# Shaping an antibody against a DUF7662 protein

The target is a DUF7662 domain-containing protein from Eubacteriales: MGMPKGDKYIGLTRFLEKSNEDKLTLSFAQIESLIGDSLPLSAKVHRAFWSNTKTHSVAYGWMNANYRTIDVDLGNELITFKKS

The starting binder is an antibody Fv: VH: EVQLQESGPSLVKPSQTLSLTCSVTGDSGVLNFWSWIRKFPGNKLEYMGYIYYLGRIFYHPSLKSRISITRDTSKNQHYLQLSSVTTEDTATYYCANDIKPYWGEGTLVTVSA VL: DIVLTQSPATLSVTPGDSVSLSCRASQSIKKALHWYQQKSHESPRLLIKYAFLQMSGIPSRFSGSGSGTDFTLSINSVETEDFGMYFCQQVKNKSDTFGGGTKLEIK

In silico complex, binder last:
């Protein structure tokens, strides 16, 4: 019995699971390629978009893979994920 | 556009090593898992393994003793070697980009005396 | 070692029919399943990614559904170009596996 939360972001989840890196930095463009869709403007201008909370559907993308965001660099368009 | 092209011999003798090349054009430095997949007569598909863009390798356990996947990033190529082949290794071999995904056109390799 | 079982093995239909192809996994793979079409002498063509995400350029008559162990590819109003082989692939873990395929053929 599943809600479809995070379905848009399954590509990010699978990549993180398969990579199995302890820490991994991805650009916005790389994340868009993984999900097959564009990120919303809020992803590119608000650090809170990348918060580790399941109230944001995007967070299922990395939290379902047992990762958390540990650095958000909006200026260079980079997000760093660390295995939980 | 990304294109993948398999190349190598179409006929290999039993006990020899099958060696194939995947050439990737139109995309370089892409975050990916570069994989090999084969399709046997009778339409069975088998995932053989991959090389991750940072160099880590995975081999399917059934092939672990015979398979090698390597790459040359300067040529944008990756390679399959399968040692000690038998007629049961006759298949169409595909290289693939697992993330998009893209598949190459495939190359038939026949293992026959 | 996740086994995918596709059914039926062959599905004979008339153009215009609507059909469903089944893929069942031996354990939960959540939504980590891809659907491919493969016609004779061609490489597999990705139709549906992650159980339900339709790929760009794929006709809207193709749709995917399911989660966990039971997955369905639906084709509403089959067209003559749709005949061929259909495969599912699980992508949950490193040892990806494929189903045995369903042949969609003209009645």

The site centers on a target helix bearing R14, F15, E17 and K18. F15 forms a hydrophobic patch with L26 and L34, while the loop S19–E21 offers a polar edge. All structures and binding effects here come from computation, not measurement.

Numbering is sequential along each chain, and residues without a heavy-chain or light-chain label belong to the target. Each round modifies the best design so far, called the template.

## 1. Heavy-chain L31M + Y50D + R56D

Heavy-chain L31M + Y50D + R56D is predicted to weaken binding greatly. In the template, heavy-chain L31 covers the hydrophobic patch, heavy-chain Y50 lies against K18, and heavy-chain R56 pairs with E21. Aspartate could repel E21, but the variant cannot be placed reliably, and no single substitution can be blamed.

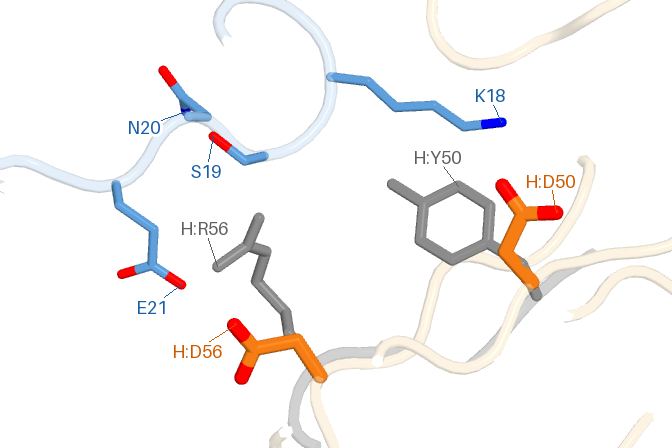
Heavy-chain R56D + Y50D overlaid on the template's pose, with old side chains gray, new ones orange, and target K18, S19, N20 and E21 blue. In every panel, a dashed line is a polar contact in that particular model; the text counts only contacts that most of the models share.

## 2. Heavy-chain L31V + F33I + light-chain N93G

Heavy-chain L31V + F33I + light-chain N93G far outperforms the template in silico and replaces it. Both smaller CDR-H1 residues stay on F15, although valine gives up L26 and isoleucine gives up S19. In CDR-L3, glycine makes a backbone hydrogen bond to E17, where asparagine had no lasting contact. Heavy-chain Y50 also gains a hydrogen bond to the K18 backbone. Less bulk may let the antibody seat better, but the individual contributions cannot be separated.

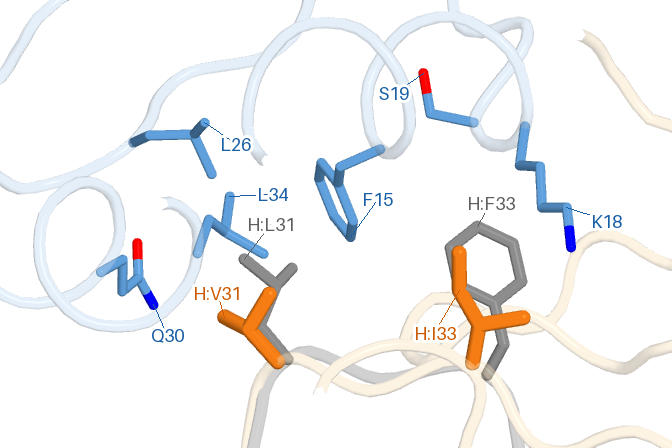
Heavy-chain L31V + F33I beside target F15, K18, S19, L26, Q30 and L34.

## 3. Light-chain D96N

The calculation strongly disfavors light-chain D96N. This CDR-L3 aspartate forms a salt bridge with K18, whereas the asparagine variant yields no trustworthy complex. Since the two side chains are nearly the same size, the negative charge is probably what matters.

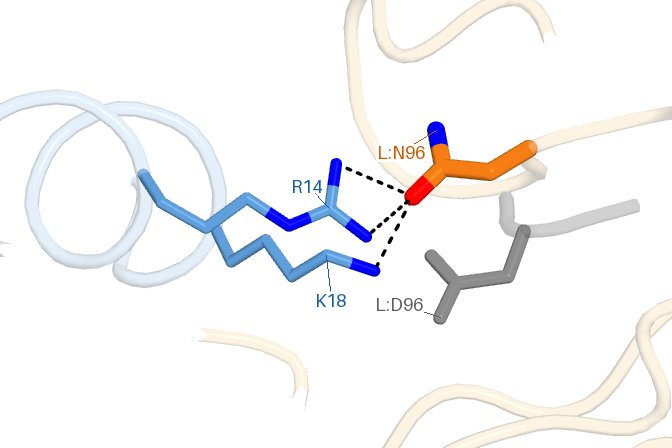
Light-chain D96N with target R14 and K18.

## 4. Light-chain F52I

Light-chain F52I is expected to leave affinity about the same, so the template stays. The CDR-L2 phenylalanine rests against D7, which isoleucine only grazes. That ring contact seems dispensable, although new salt bridges to R14 elsewhere could mask a loss.

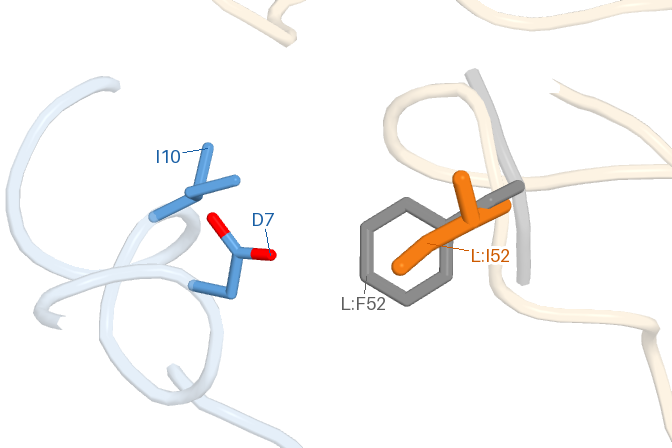
Light-chain F52I near target D7 and I10.

## 5. Heavy-chain Y50W

Heavy-chain Y50W is predicted to impair binding. Either ring at this CDR-H2 position lies against K18, but only tyrosine hydrogen-bonds to its backbone. Losing that well-placed hydroxyl is the likely cost.

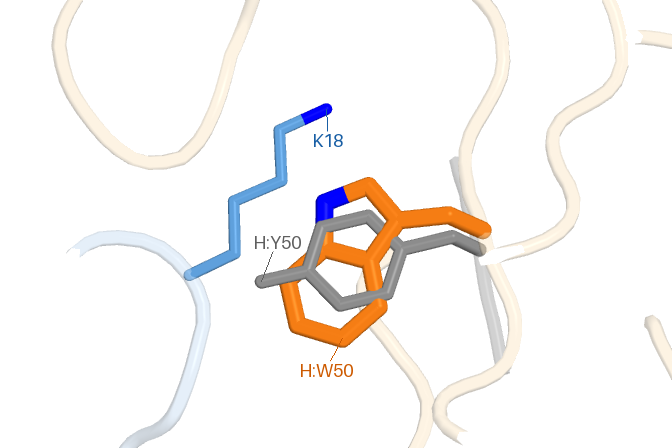
Heavy-chain Y50W next to target K18.

## 6. Light-chain G93W

A large reduction in affinity is expected from light-chain G93W. The backbone hydrogen bond to E17 disappears, and tryptophan merely brushes K18. Glycine can adopt backbone angles that other residues resist, so it may let CDR-L3 approach the helix closely.

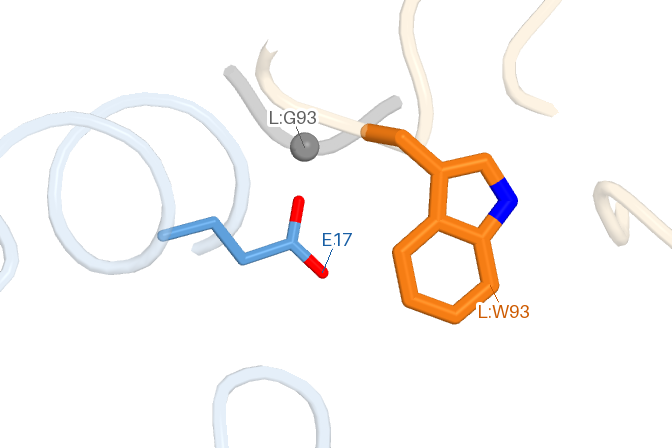
Light-chain G93W with target E17.

## 7. Light-chain L53T

Light-chain L53T is predicted to strengthen binding and joins the template. Neither residue at this CDR-L2 position keeps contact with the target. Elsewhere, R14 gains salt bridges with heavy-chain D98 and light-chain D96 and leaves the like charge of light-chain K92. The same shift brings no net benefit in round 4, however, so the contacts do not explain this gain.

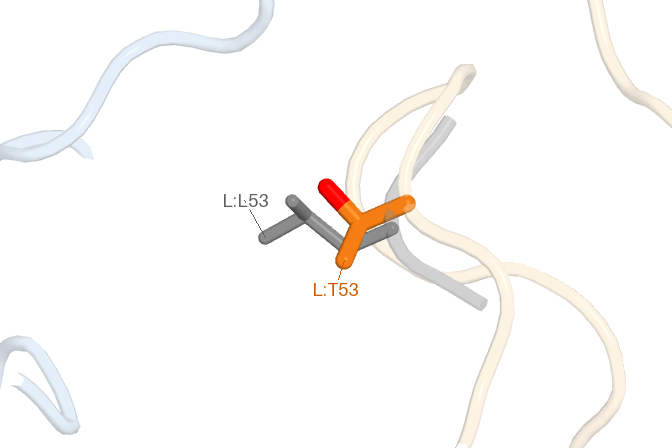
Light-chain L53T, with no target residue close enough to draw.

## 8. Heavy-chain I99S

Heavy-chain I99S underperforms severely in silico. Isoleucine in CDR-H3 presses against F15 and L34, which serine scarcely reaches, and light-chain K92 also loses its salt bridge to E17. A small polar residue probably leaves the hydrophobic patch poorly covered.

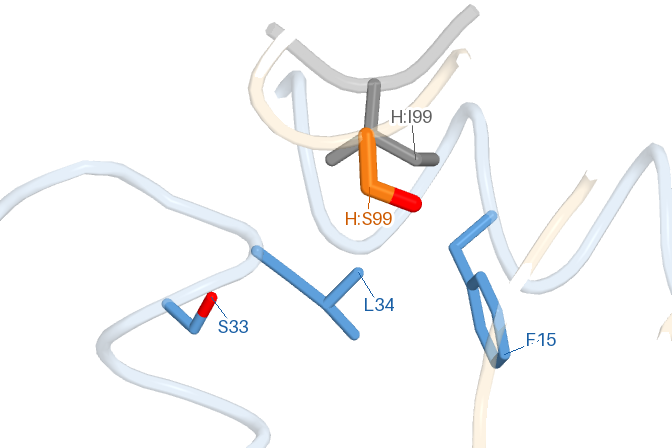
Heavy-chain I99S beside target F15, S33 and L34.

## 9. Heavy-chain D98E

Heavy-chain D98E is disfavored by the calculation. Glutamate keeps the CDR-H3 salt bridges to R14 and K18 but no longer nestles against R14, and light-chain contacts with E17 and N20 are lost. With charge unchanged, the extra methylene presumably disturbs the fit.

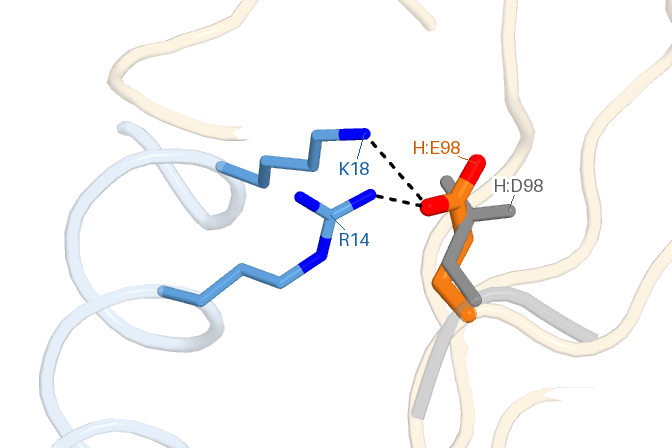
Heavy-chain D98E with target R14 and K18.

## 10. Heavy-chain Y52I

With heavy-chain Y52I, predicted binding is essentially unchanged, and the template is retained. The CDR-H2 tyrosine touches F15, S19 and E21, while isoleucine keeps only S19. Heavy-chain L54 settles against E21, which may compensate.

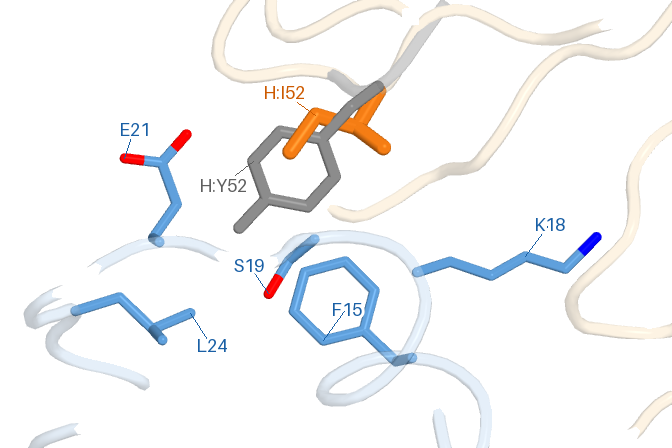
Heavy-chain Y52I among target F15, K18, S19, E21 and L24.

## 11. Heavy-chain Y52F

Heavy-chain Y52F is expected to enhance affinity and is carried forward. Phenylalanine keeps the tyrosine's partners and adds K18, while heavy-chain V31 reaches L26 and heavy-chain L54 meets E21. Heavy-chain D98 loses its hold on R14, suggesting that this pairing is optional.

One reading is that the ring helps while the hydroxyl hinders. Isoleucine removes both, which would account for its neutral result.

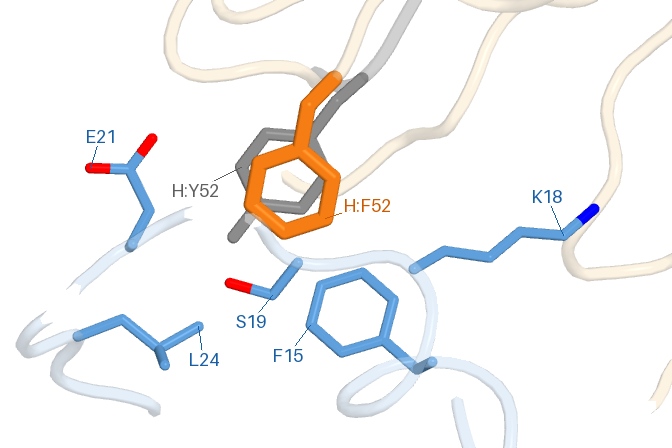
Heavy-chain Y52F among target F15, K18, S19, E21 and L24.

## 12. Heavy-chain L54Y

Heavy-chain L54Y is predicted to weaken binding. Tyrosine preserves this CDR-H2 position's contact with E21 and adds a hydrogen bond to it. However, heavy-chain F52 loses E21, heavy-chain V31 loses L26, and heavy-chain Y50 loses its bond to the K18 backbone. The larger residue appears to make its new contact at its neighbors' expense.

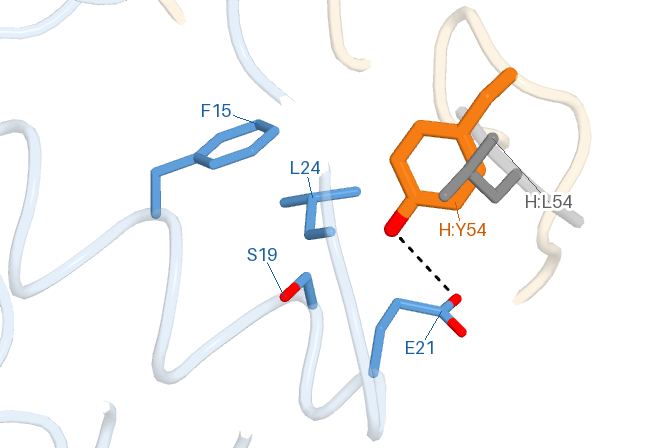
Heavy-chain L54Y near target F15, S19, E21 and L24.

## 13. Heavy-chain R56S + light-chain K31R + F52T

Heavy-chain R56S + light-chain K31R + F52T roughly matches the template in silico and is not adopted. Serine forfeits the salt bridge to E21, and threonine drops the ring's contact with P4. Meanwhile, the new CDR-L1 arginine pairs with D7, which lysine only skimmed. Gains and losses may cancel, or each may be small.

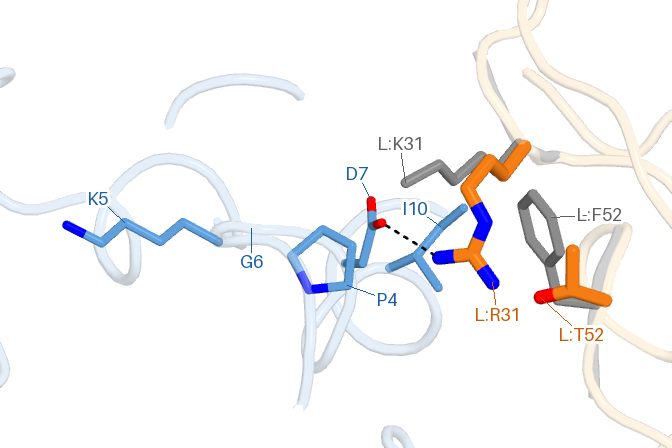
Light-chain K31R + F52T with target P4, K5, G6, D7 and I10.

## 14. Heavy-chain V31S

Heavy-chain V31S is expected to reduce affinity. Valine sits against F15, L26, Q30 and L34. Serine keeps F15 and hydrogen-bonds to Q30 but loses both leucines. The polar bond apparently cannot repay the lost hydrophobic contact.

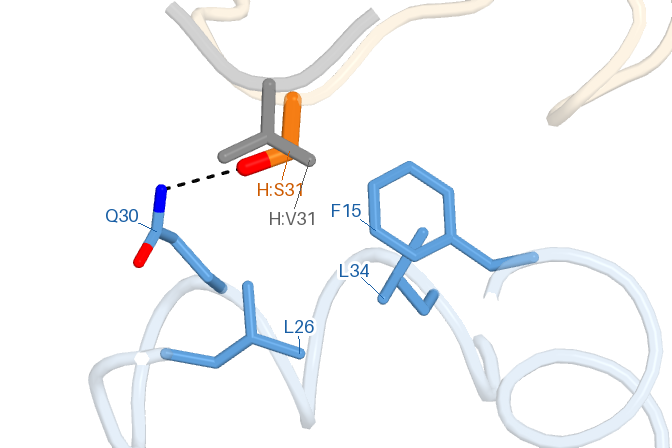
Heavy-chain V31S beside target F15, L26, Q30 and L34.

## 15. Heavy-chain R56V + D98I + light-chain A32W

Heavy-chain R56V + D98I + light-chain A32W is predicted to impair binding sharply. The heavy-chain substitutions remove the charges that pair with E21 and K18, and tryptophan adds bulk where the CDR-L1 alanine touches R14. Any of these could hurt, but the modeled arrangement is too uncertain to interpret.

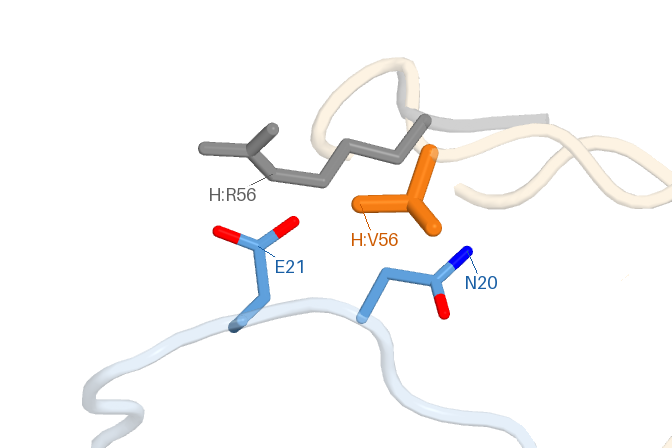
Heavy-chain R56V overlaid on the template's pose, with target N20 and E21.

## What the target asks of a binder

The best design is the template from round 11, which far outperforms the start in silico and has a confidently modeled interface. It carries heavy-chain L31V + F33I + Y52F and light-chain L53T + N93G.

Its sequence is: VH: EVQLQESGPSLVKPSQTLSLTCSVTGDSGVVNIWSWIRKFPGNKLEYMGYIFYLGRIFYHPSLKSRISITRDTSKNQHYLQLSSVTTEDTATYYCANDIKPYWGEGTLVTVSA VL: DIVLTQSPATLSVTPGDSVSLSCRASQSIKKALHWYQQKSHESPRLLIKYAFTQMSGIPSRFSGSGSGTDFTLSINSVETEDFGMYFCQQVKGKSDTFGGGTKLEIK

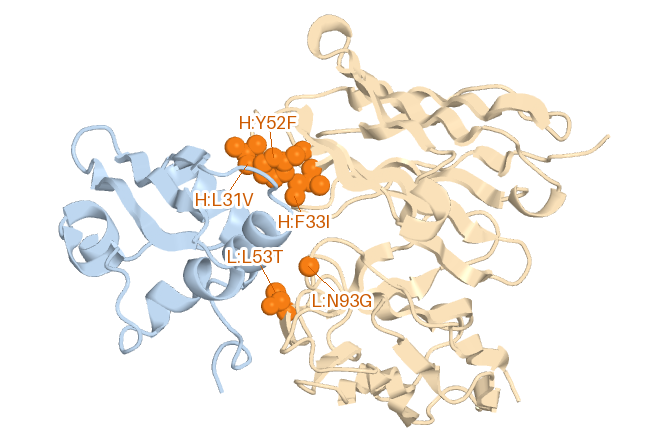
The final complex, with the target pale blue, the binder pale orange, and side chains that differ from the start as orange spheres.

The predictions favor nonpolar cover around F15, supplied by branched heavy-chain V31, I33 and I99 and the hydroxyl-free ring of heavy-chain F52. Around K18, they favor aspartates at light-chain 96 and heavy-chain 98, with heavy-chain Y50 bonding to the target backbone. Glycine at light-chain 93 suits the approach to E17. Heavy-chain R56 pairs with E21, though it can be replaced in at least one combination, and threonine is preferred to leucine at light-chain 53 for unclear reasons.

The calculations argue against serine on the hydrophobic patch, against neutralizing or lengthening the acidic partners of K18, and against larger aromatic residues at heavy-chain 50 and 54 or light-chain 93. On this surface, they favor preserving close packing over trading it for an extra hydrogen bond.